Sequence edits to a minibinder against an SRPBCC family protein

The target was an SRPBCC family protein, with the sequence: MPQAIETIDVNVPVSVAYNQWTRFEDFPQFLDEVESVRQVTDVLTEWTVEVGGNRRTFEAQITEQHPDERVAWTSTGGEADHAGVVTFHKLSDSETRVTVQIDWEPTGLLEKLGSTLGADNHAVKKSLKHFKEFVEKYGQSGEGWRGDVQ

The starting binder was a 76-residue minibinder: SMSLAEQFYELANEFLNNVEDMSEEEIEEMLEEVAELIQEIIQDPEYSEDEIDDAASYFMGLMYYVATYEQEQQNQ

In silico complex, binder last:
């Protein structure tokens, strides 16, 4: 069963990391492959992703959300569905450990490859590095990420 | 001539742009070829971690696109 699990330490308080992660419409600002995210309901988002000029849209549904601790989701509407969980662990007043686990269930032709050859771990690691850079720059600066959205 | 990374991106893009005209057998063969290139890149000590992560992320996007494209064609 394909599974990617990656961890990164970010130099912000746990509430800052959690709040930034749950601002799903911000993801295009730090993930180049994400063209847009639309918040459809409190638990449903619509994601448009792009590879080599080719676009796909999928929905992600939040299945569990505990402030400052974890968010779990499943993707829907595509044939390459995945489930994921992100957890947040306070290391100090100014440092958080973020762990992402993605379970991807390939079907059809992709099953014949047998695995992603570690590519899924590398992709998640890249995403976490970009999140770290973004949240450390904007989450600690006192700019508009501190819950000033009405 | 072309580096492994150049070969990977060129083949991946050819795949993305032509999948509409490929049979299932051709798609399987192309996926195997692309998978071999990405595996060689991941294992090559001359590539930086960023270069590997970028290529691997591109490969995952390709796999996702092909999987969803096949299903859409069957629903026509």
């Amino acid at each position: 069963m394909p599974q990617a699990i990656e961890t990164i330490d970010v130099n912000v308080p746990v509430s800052v990391a959690y709040n930034q992660w749950t601002r799903f419409e911000d993801f295009p600002q730090f993930l180049d492959e994400v063209e847009s995210v639309r918040q459809v309901t409190d638990v449903l988002t619509e994601w448009t992703v792009e590879v080599g000029g080719n676009r796909r849209t999928f929905e992600a549904q939040i299945t569990e959300q505990h402030p400052d601790e974890r968010v779990a989701w499943t993707s829907t509407g595509g044939e390459a569905d995945h489930a994921g969980v992100v957890t947040f662990h306070k290391l100090s007043d100014s440092e958080t450990r973020v762990t992402v686990q993605i379970d991807w269930e390939p079907t059809g032709l992709l099953e014949k490859l047998g695995s992603t050859l570690g590519a899924d771990n590398h992709a998640v690691k890249k995403s976490l590095k970009h999140f770290k850079e973004f949240v450390e720059k904007y989450g600690q600066s006192g700019e508009g990420w501190r819950g000033d959205v009405q | 001539s072309m580096s492994l990374a150049e070969q990977f991106y060129e083949l991946a893009n050819e795949f993305l742009n032509n999948v509409e005209d490929m049979s299932e057998e051709e798609i399987e063969e192309m996926l195997e070829e692309v998978a071999e290139l990405i595996q060689e890149i991941i294992q090559d000590p001359e590539y930086s971690e960023d270069e590997i992560d970028d290529a691997a992320s591109y490969f995952m996007g390709l796999m996702y696109y092909v999987a969803t494209y096949e299903q859409e064609q069957q629903n026509q």

All structures and binding effects described here were computed, and none was measured in an experiment.

1. The first variant changed binder leucine 16 to glutamine and glutamate 72 to glutamine, and was predicted to impair binding severely. In helix 1, Leu16 had rested on target Val51, whereas Gln16 lay against Gly52 and hydrogen-bonded to Asn54. In helix 3, neutral Gln72 lost the salt bridge to target Arg56. Either the lost nonpolar contact or the lost charge pair could have been responsible.

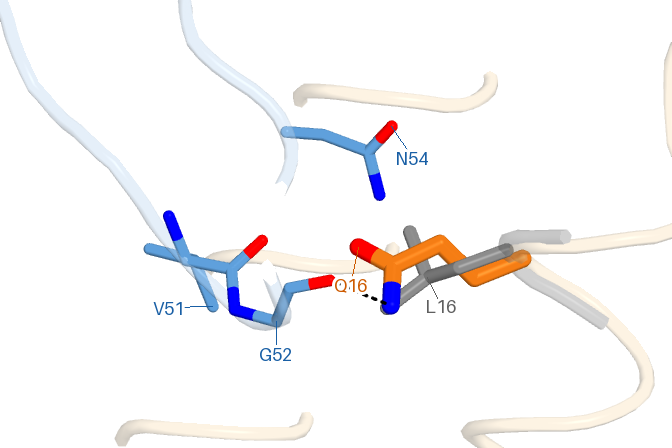
Leucine 16 to glutamine beside target Val51, Gly52 and Asn54, with the old side chain gray, the new one orange and target residues blue. Here and below, any dashes link polar atoms that lie close in one sampled model; only those that persist from model to model count as bonds in the text.

2. Changing tyrosine 58 to isoleucine, in helix 3, made the binder much less likely to bind, by the model. Tyr58 had covered target Val51 and Gly52 and hydrogen-bonded to the Gly52 backbone. Isoleucine, shorter and without a hydroxyl, only grazed Val51, suggesting that this site needed the ring's reach, the hydrogen bond or both.

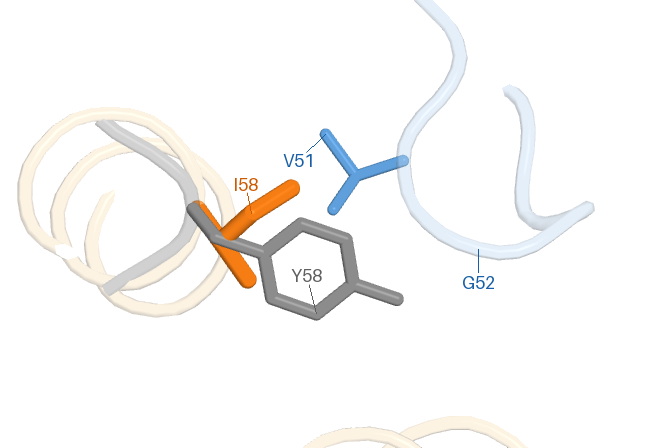
Tyrosine 58 to isoleucine, with target Val51 and Gly52.

3. Isoleucine 38 to methionine, together with aspartate 53 to glutamate, was predicted to improve binding. Met38, in helix 2, made only slight contact with target Ala119. In helix 3, Asp53 had hydrogen-bonded to target His122 and paired with Lys125 and Lys129. The longer Glu53 kept the Lys129 salt bridge and lay along His122 and Lys126, which may have suited this basic helix better. Both edits entered the parent sequence, the best design to that point.

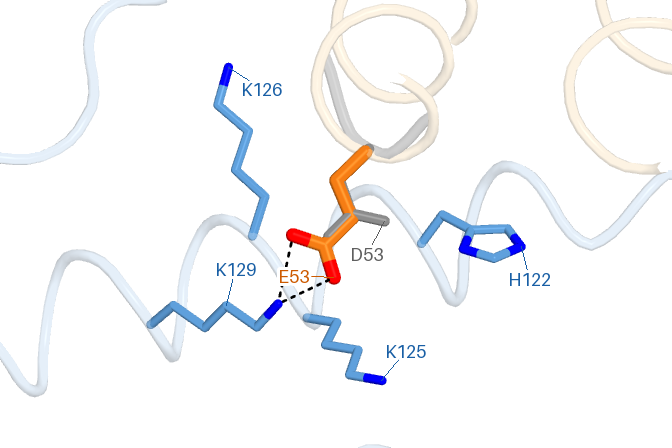
Aspartate 53 to glutamate, with target His122, Lys125, Lys126 and Lys129.

4. Leucine 16 to glutamine was next paired with glutamate 28 to lysine, and the model rated this variant less likely to bind than the parent sequence. Gln16 stayed on target Val51 and hydrogen-bonded to its backbone. Lys28, in helix 2, gained contact with target Leu109 but placed a positive charge near Lys112. Repulsion was a plausible cause, although Gln16 may have contributed.

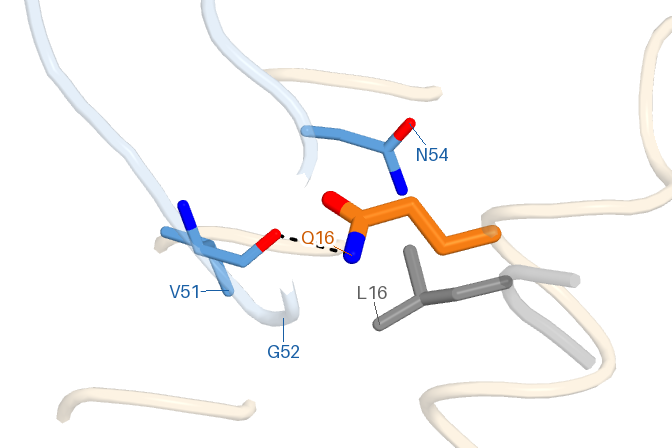
Leucine 16 to glutamine, with target Val51, Gly52 and Asn54.

5. Returning glutamate 53 to aspartate while changing tyrosine 69 to phenylalanine was predicted to impair binding. Asp53 kept the salt bridge to target Lys129 and regained the His122 hydrogen bond, but no longer lay along the Lys129 side chain. Phe69, in helix 3, sat more closely on target Arg56 than tyrosine had. The result was consistent with a preference for glutamate at 53 but did not isolate it.

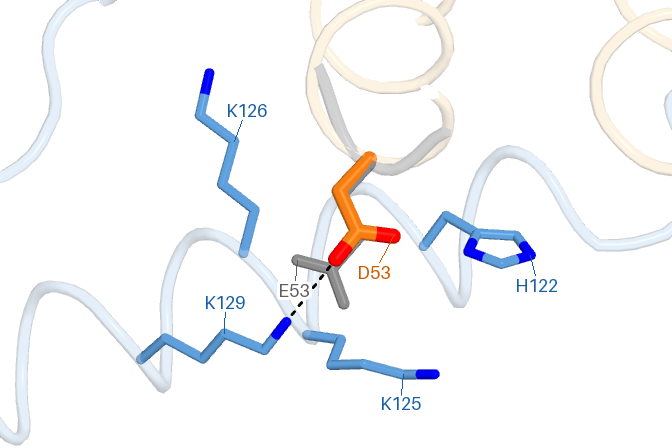
Glutamate 53 to aspartate, with target His122, Lys125, Lys126 and Lys129.

6. A large predicted impairment of binding followed from alanine 56 to leucine with valine 66 to phenylalanine, both in helix 3. Leu56 still met target Ala119 and His122, and Phe66 still met Leu110. However, binder Ile42 and Ile52 lost His122, and Glu49 lost its salt bridge to Lys129. The added bulk may have pushed the binder away from this target helix.

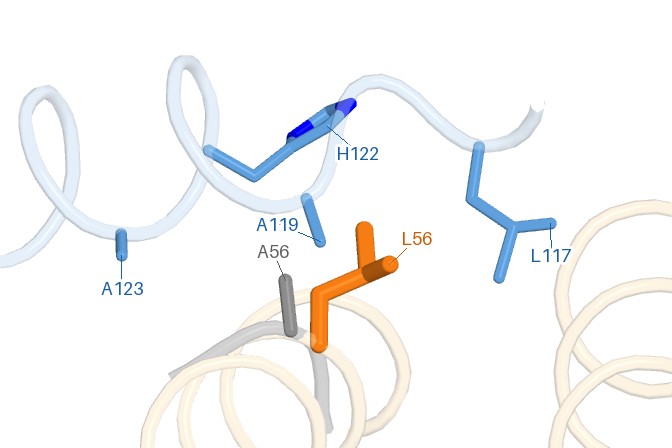
Alanine 56 to leucine, with target Leu117, Ala119, His122 and Ala123.

7. With isoleucine 42 changed to tyrosine and isoleucine 52 to proline, the variant was far less likely to bind, by the model. Both isoleucines had touched target His122. Tyr42, in helix 2, kept that contact and added Thr116 and Ala119. Pro52 left His122 and made a backbone hydrogen bond to Lys126, while neighbouring binder Glu53 lost its packing on both. Proline may have distorted helix 3, though the tyrosine could not be ruled out.

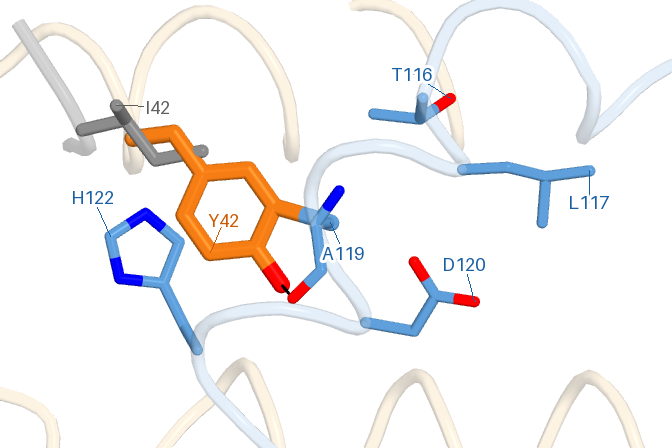
Isoleucine 42 to tyrosine, with target Thr116, Leu117, Ala119, Asp120 and His122.

8. Phenylalanine 59 to aspartate, in helix 3, left predicted binding essentially unchanged. The ring had rested on target Ala119, whereas aspartate only brushed Ala119 and Leu113. A new salt bridge between binder Glu32 and target Lys112 may have compensated. The ring appeared dispensable here, but the edit was not retained.

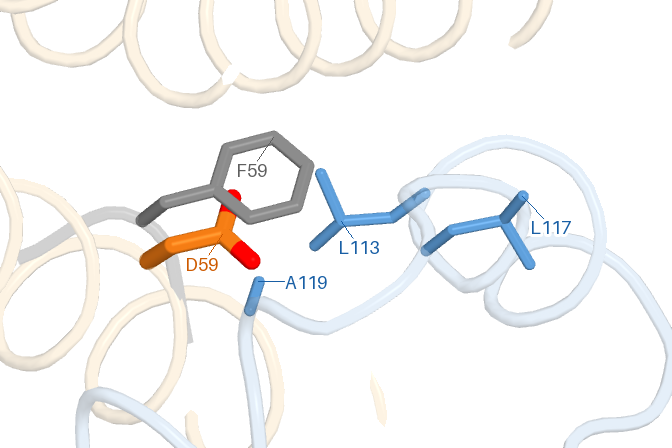
Phenylalanine 59 to aspartate, with target Leu113, Leu117 and Ala119.

9. Glutamate 28 to aspartate with phenylalanine 59 to isoleucine was predicted to impair binding greatly. Asp28 moved from the edge of target Leu109 onto Lys112, and Ile59 contacted Leu113 instead of Ala119. These contacts did not explain the outcome. Since aspartate had been tolerated at 59, loss of the ring alone was an unlikely cause.

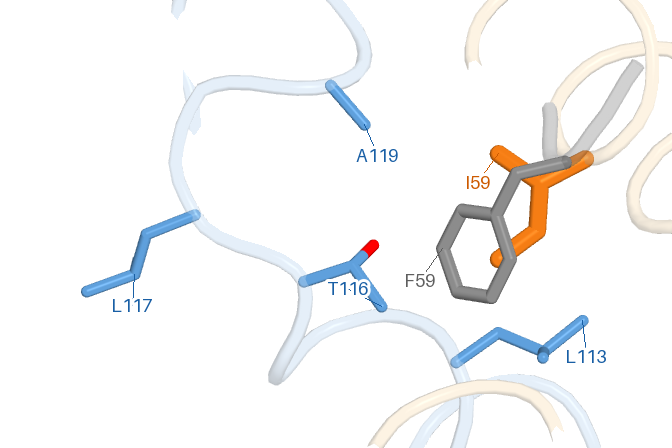
Phenylalanine 59 to isoleucine, with target Leu113, Thr116, Leu117 and Ala119.

10. Tyrosine 64 to phenylalanine and threonine 68 to alanine, both in helix 3, made the variant more likely to bind, by the model. Phe64 kept target Val49 and Phe58 and exchanged Arg56 and Ala80 for His82 and Trp104, a largely aromatic site on the target's strands. Ala68 still touched target Arg56 but lost the hydrogen bond to it. Binder Glu20 now paired with Arg56, and binder Asn17 hydrogen-bonded to Asn54. Better ring packing or these new polar contacts could have accounted for the gain. Both edits joined the parent sequence.

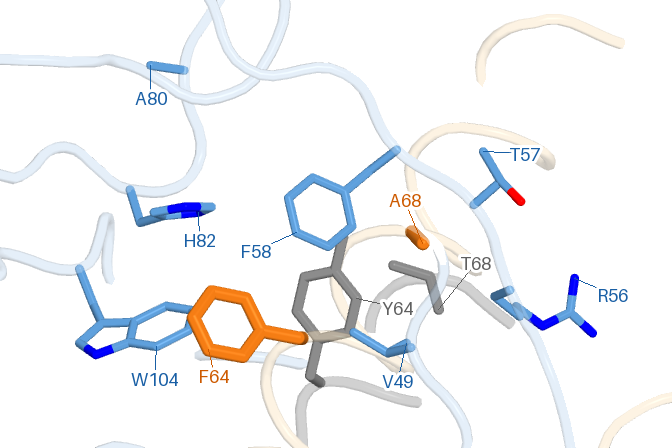
Tyrosine 64 to phenylalanine and threonine 68 to alanine, with target Val49, Arg56, Thr57, Phe58, Ala80, His82 and Trp104.

11. Two edits in helix 2, leucine 31 to arginine and isoleucine 42 to glutamate, were predicted to impair binding severely. Leu31 had lain on target Leu109 and Leu113. Arg31 left them for Lys112, and binder Ile27 and Ala35 also lost their contacts with those leucines. Glu42 kept target His122 and hydrogen-bonded to the Ala119 backbone. Placing a charge at the leucine patch seemed the likelier cause.

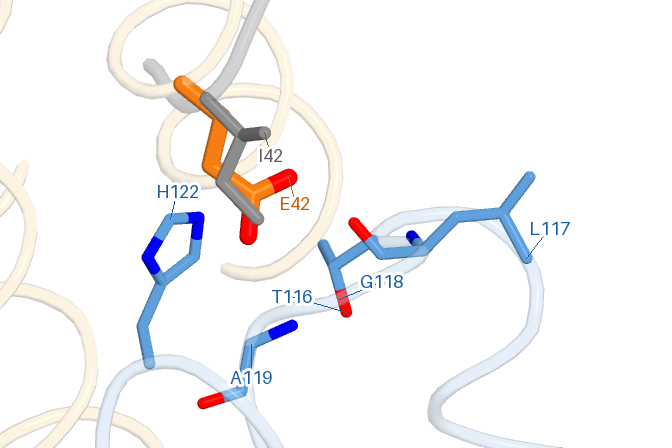
Isoleucine 42 to glutamate, with target Thr116, Leu117, Gly118, Ala119 and His122.

12. The model found little difference in binding after leucine 31 to phenylalanine and leucine 62 to valine. Phe31 preserved contact with target Leu109 and Leu113 and added Lys112, suggesting that another nonpolar side chain could serve there. Position 62, in helix 3, remained marginal to the interface near target Val51. Neither edit was kept.

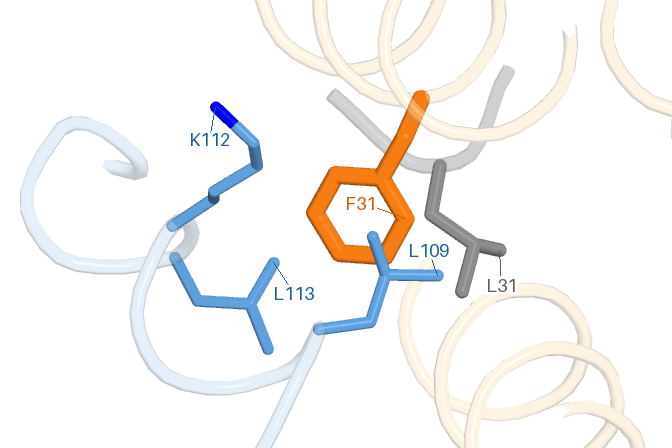
Leucine 31 to phenylalanine, with target Leu109, Lys112 and Leu113.

13. Alanine 67 to asparagine, in helix 3, was predicted to impair binding. Alanine had fitted against target Asp81 and Leu110. Asparagine kept Leu110 and shifted to Glu79 without gaining a hydrogen bond. A larger, polar side chain probably fitted this space poorly.

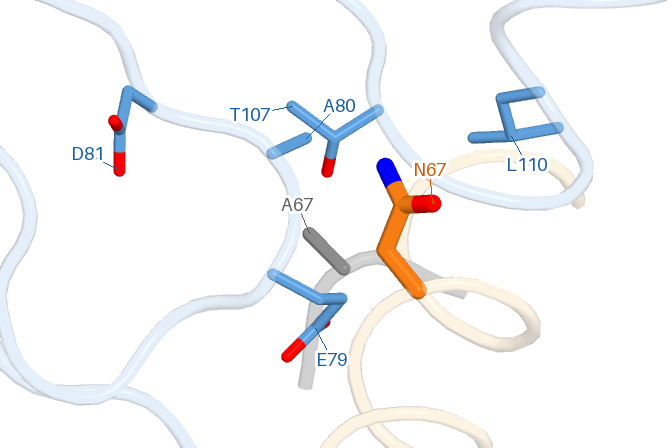
Alanine 67 to asparagine, with target Glu79, Ala80, Asp81, Thr107 and Leu110.

14. The variant carrying asparagine 17 to glycine and leucine 31 to tyrosine was less likely to bind, by the model. Gly17 lost the hydrogen bond to target Asn54 and may have loosened helix 1. Tyr31 kept target Leu113 but lost Leu109. Since phenylalanine had been accommodated at 31, either the added hydroxyl or the glycine was a more plausible cause than the ring.

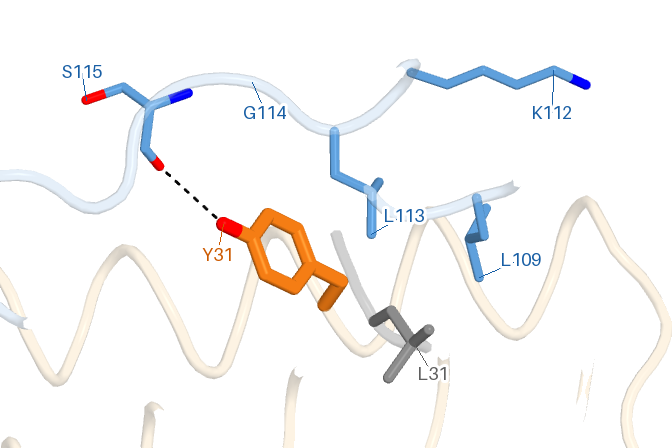
Leucine 31 to tyrosine, with target Leu109, Lys112, Leu113, Gly114 and Ser115.

15. Glutamate 53 to arginine was predicted to impair binding. Arg53 still lay against target Lys126, but the salt bridge to Lys129 disappeared, as did the one between binder Glu49 and target Lys125. This single edit suggested that the lysine-rich target helix favored a negative charge opposite it.

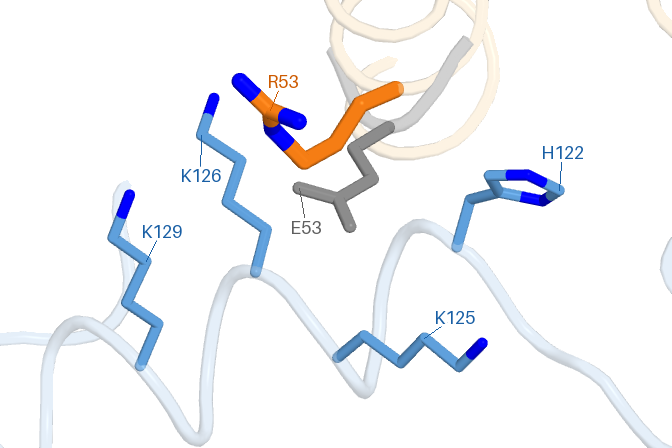
Glutamate 53 to arginine, with target His122, Lys125, Lys126 and Lys129.

16. Methionine 63 to lysine, in helix 3, was predicted to improve binding. Lys63 kept methionine's contacts with target Trp104 and Leu113, added Leu110 and formed a salt bridge with Asp120. Its long hydrocarbon stem apparently preserved the nonpolar packing while its charged tip reached the acid. The edit was carried into the parent sequence.

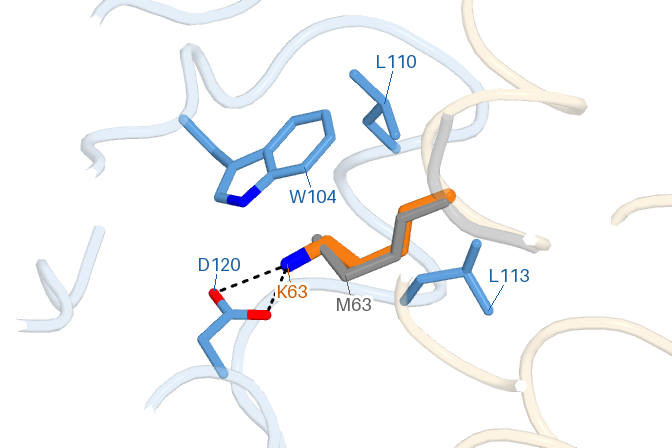
Methionine 63 to lysine, with target Trp104, Leu110, Leu113 and Asp120.

17. Isoleucine 42 to glutamate, combined with phenylalanine 64 to tyrosine, left the variant about as likely to bind as the parent sequence, by the model. Glu42 kept target Ala119 and His122 and hydrogen-bonded to the Ala119 backbone. Tyr64 lost target Val49 but stayed on Phe58, His82 and Trp104 and hydrogen-bonded to His82. Unless the effects cancelled, both edits were tolerated, which pointed toward Arg31 as the cause of the impairment in variant 11. Neither was retained.

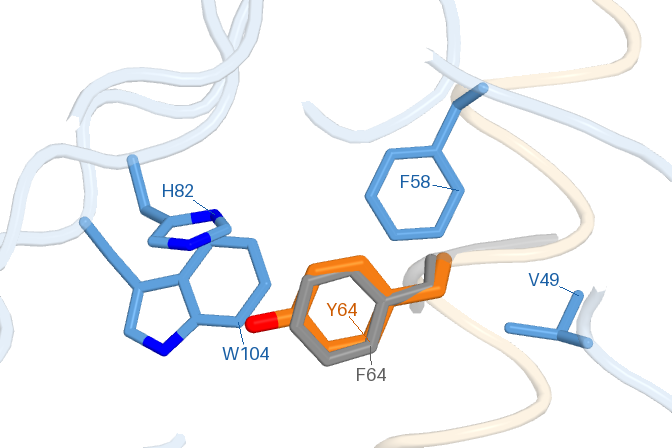
Phenylalanine 64 to tyrosine, with target Val49, Phe58, His82 and Trp104.

The best design was variant 16, which differed from the start by Met38, Glu53, Lys63, Phe64 and Ala68. The model was confident in its interface and rated it far more likely to bind than the starting binder. Its sequence was: SMSLAEQFYELANEFLNNVEDMSEEEIEEMLEEVAELMQEIIQDPEYSEDEIEDAASYFMGLKFYVAAYEQEQQNQ

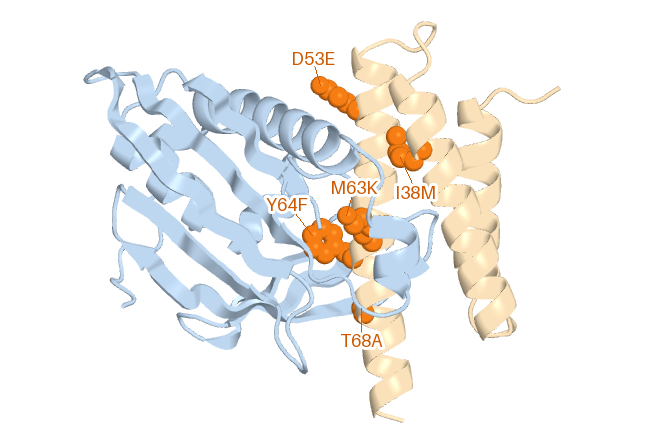
The final complex, with the target pale blue, the binder pale orange and side chains that differ from the start shown as orange spheres.

The predictions favored a binder whose helix 3 carried most of the interface. They favored acids facing target Lys125, Lys126 and Lys129, particularly glutamate at binder position 53, supported by Glu49 and Asp54. Binder Lys63 suited the site where target Asp120 adjoined a nonpolar surface, Tyr58 suited target Val51 and Gly52, and either phenylalanine or tyrosine at 64 fitted among target Phe58, His82 and Trp104. Alanine was preferred to asparagine at 67. Paired edits gave weaker support for alanine at 56, leucine or phenylalanine at 31 against target Leu109 and Leu113, and glutamate at 72 beside target Arg56.

The predictions disfavored arginine at 53 and isoleucine at 58. On the less certain evidence of paired edits, they also argued against positive charge at 28 or 31 near target Lys112, added bulk at 56 or 66, glutamine at 16, and proline or glycine at helical positions 52 and 17, respectively.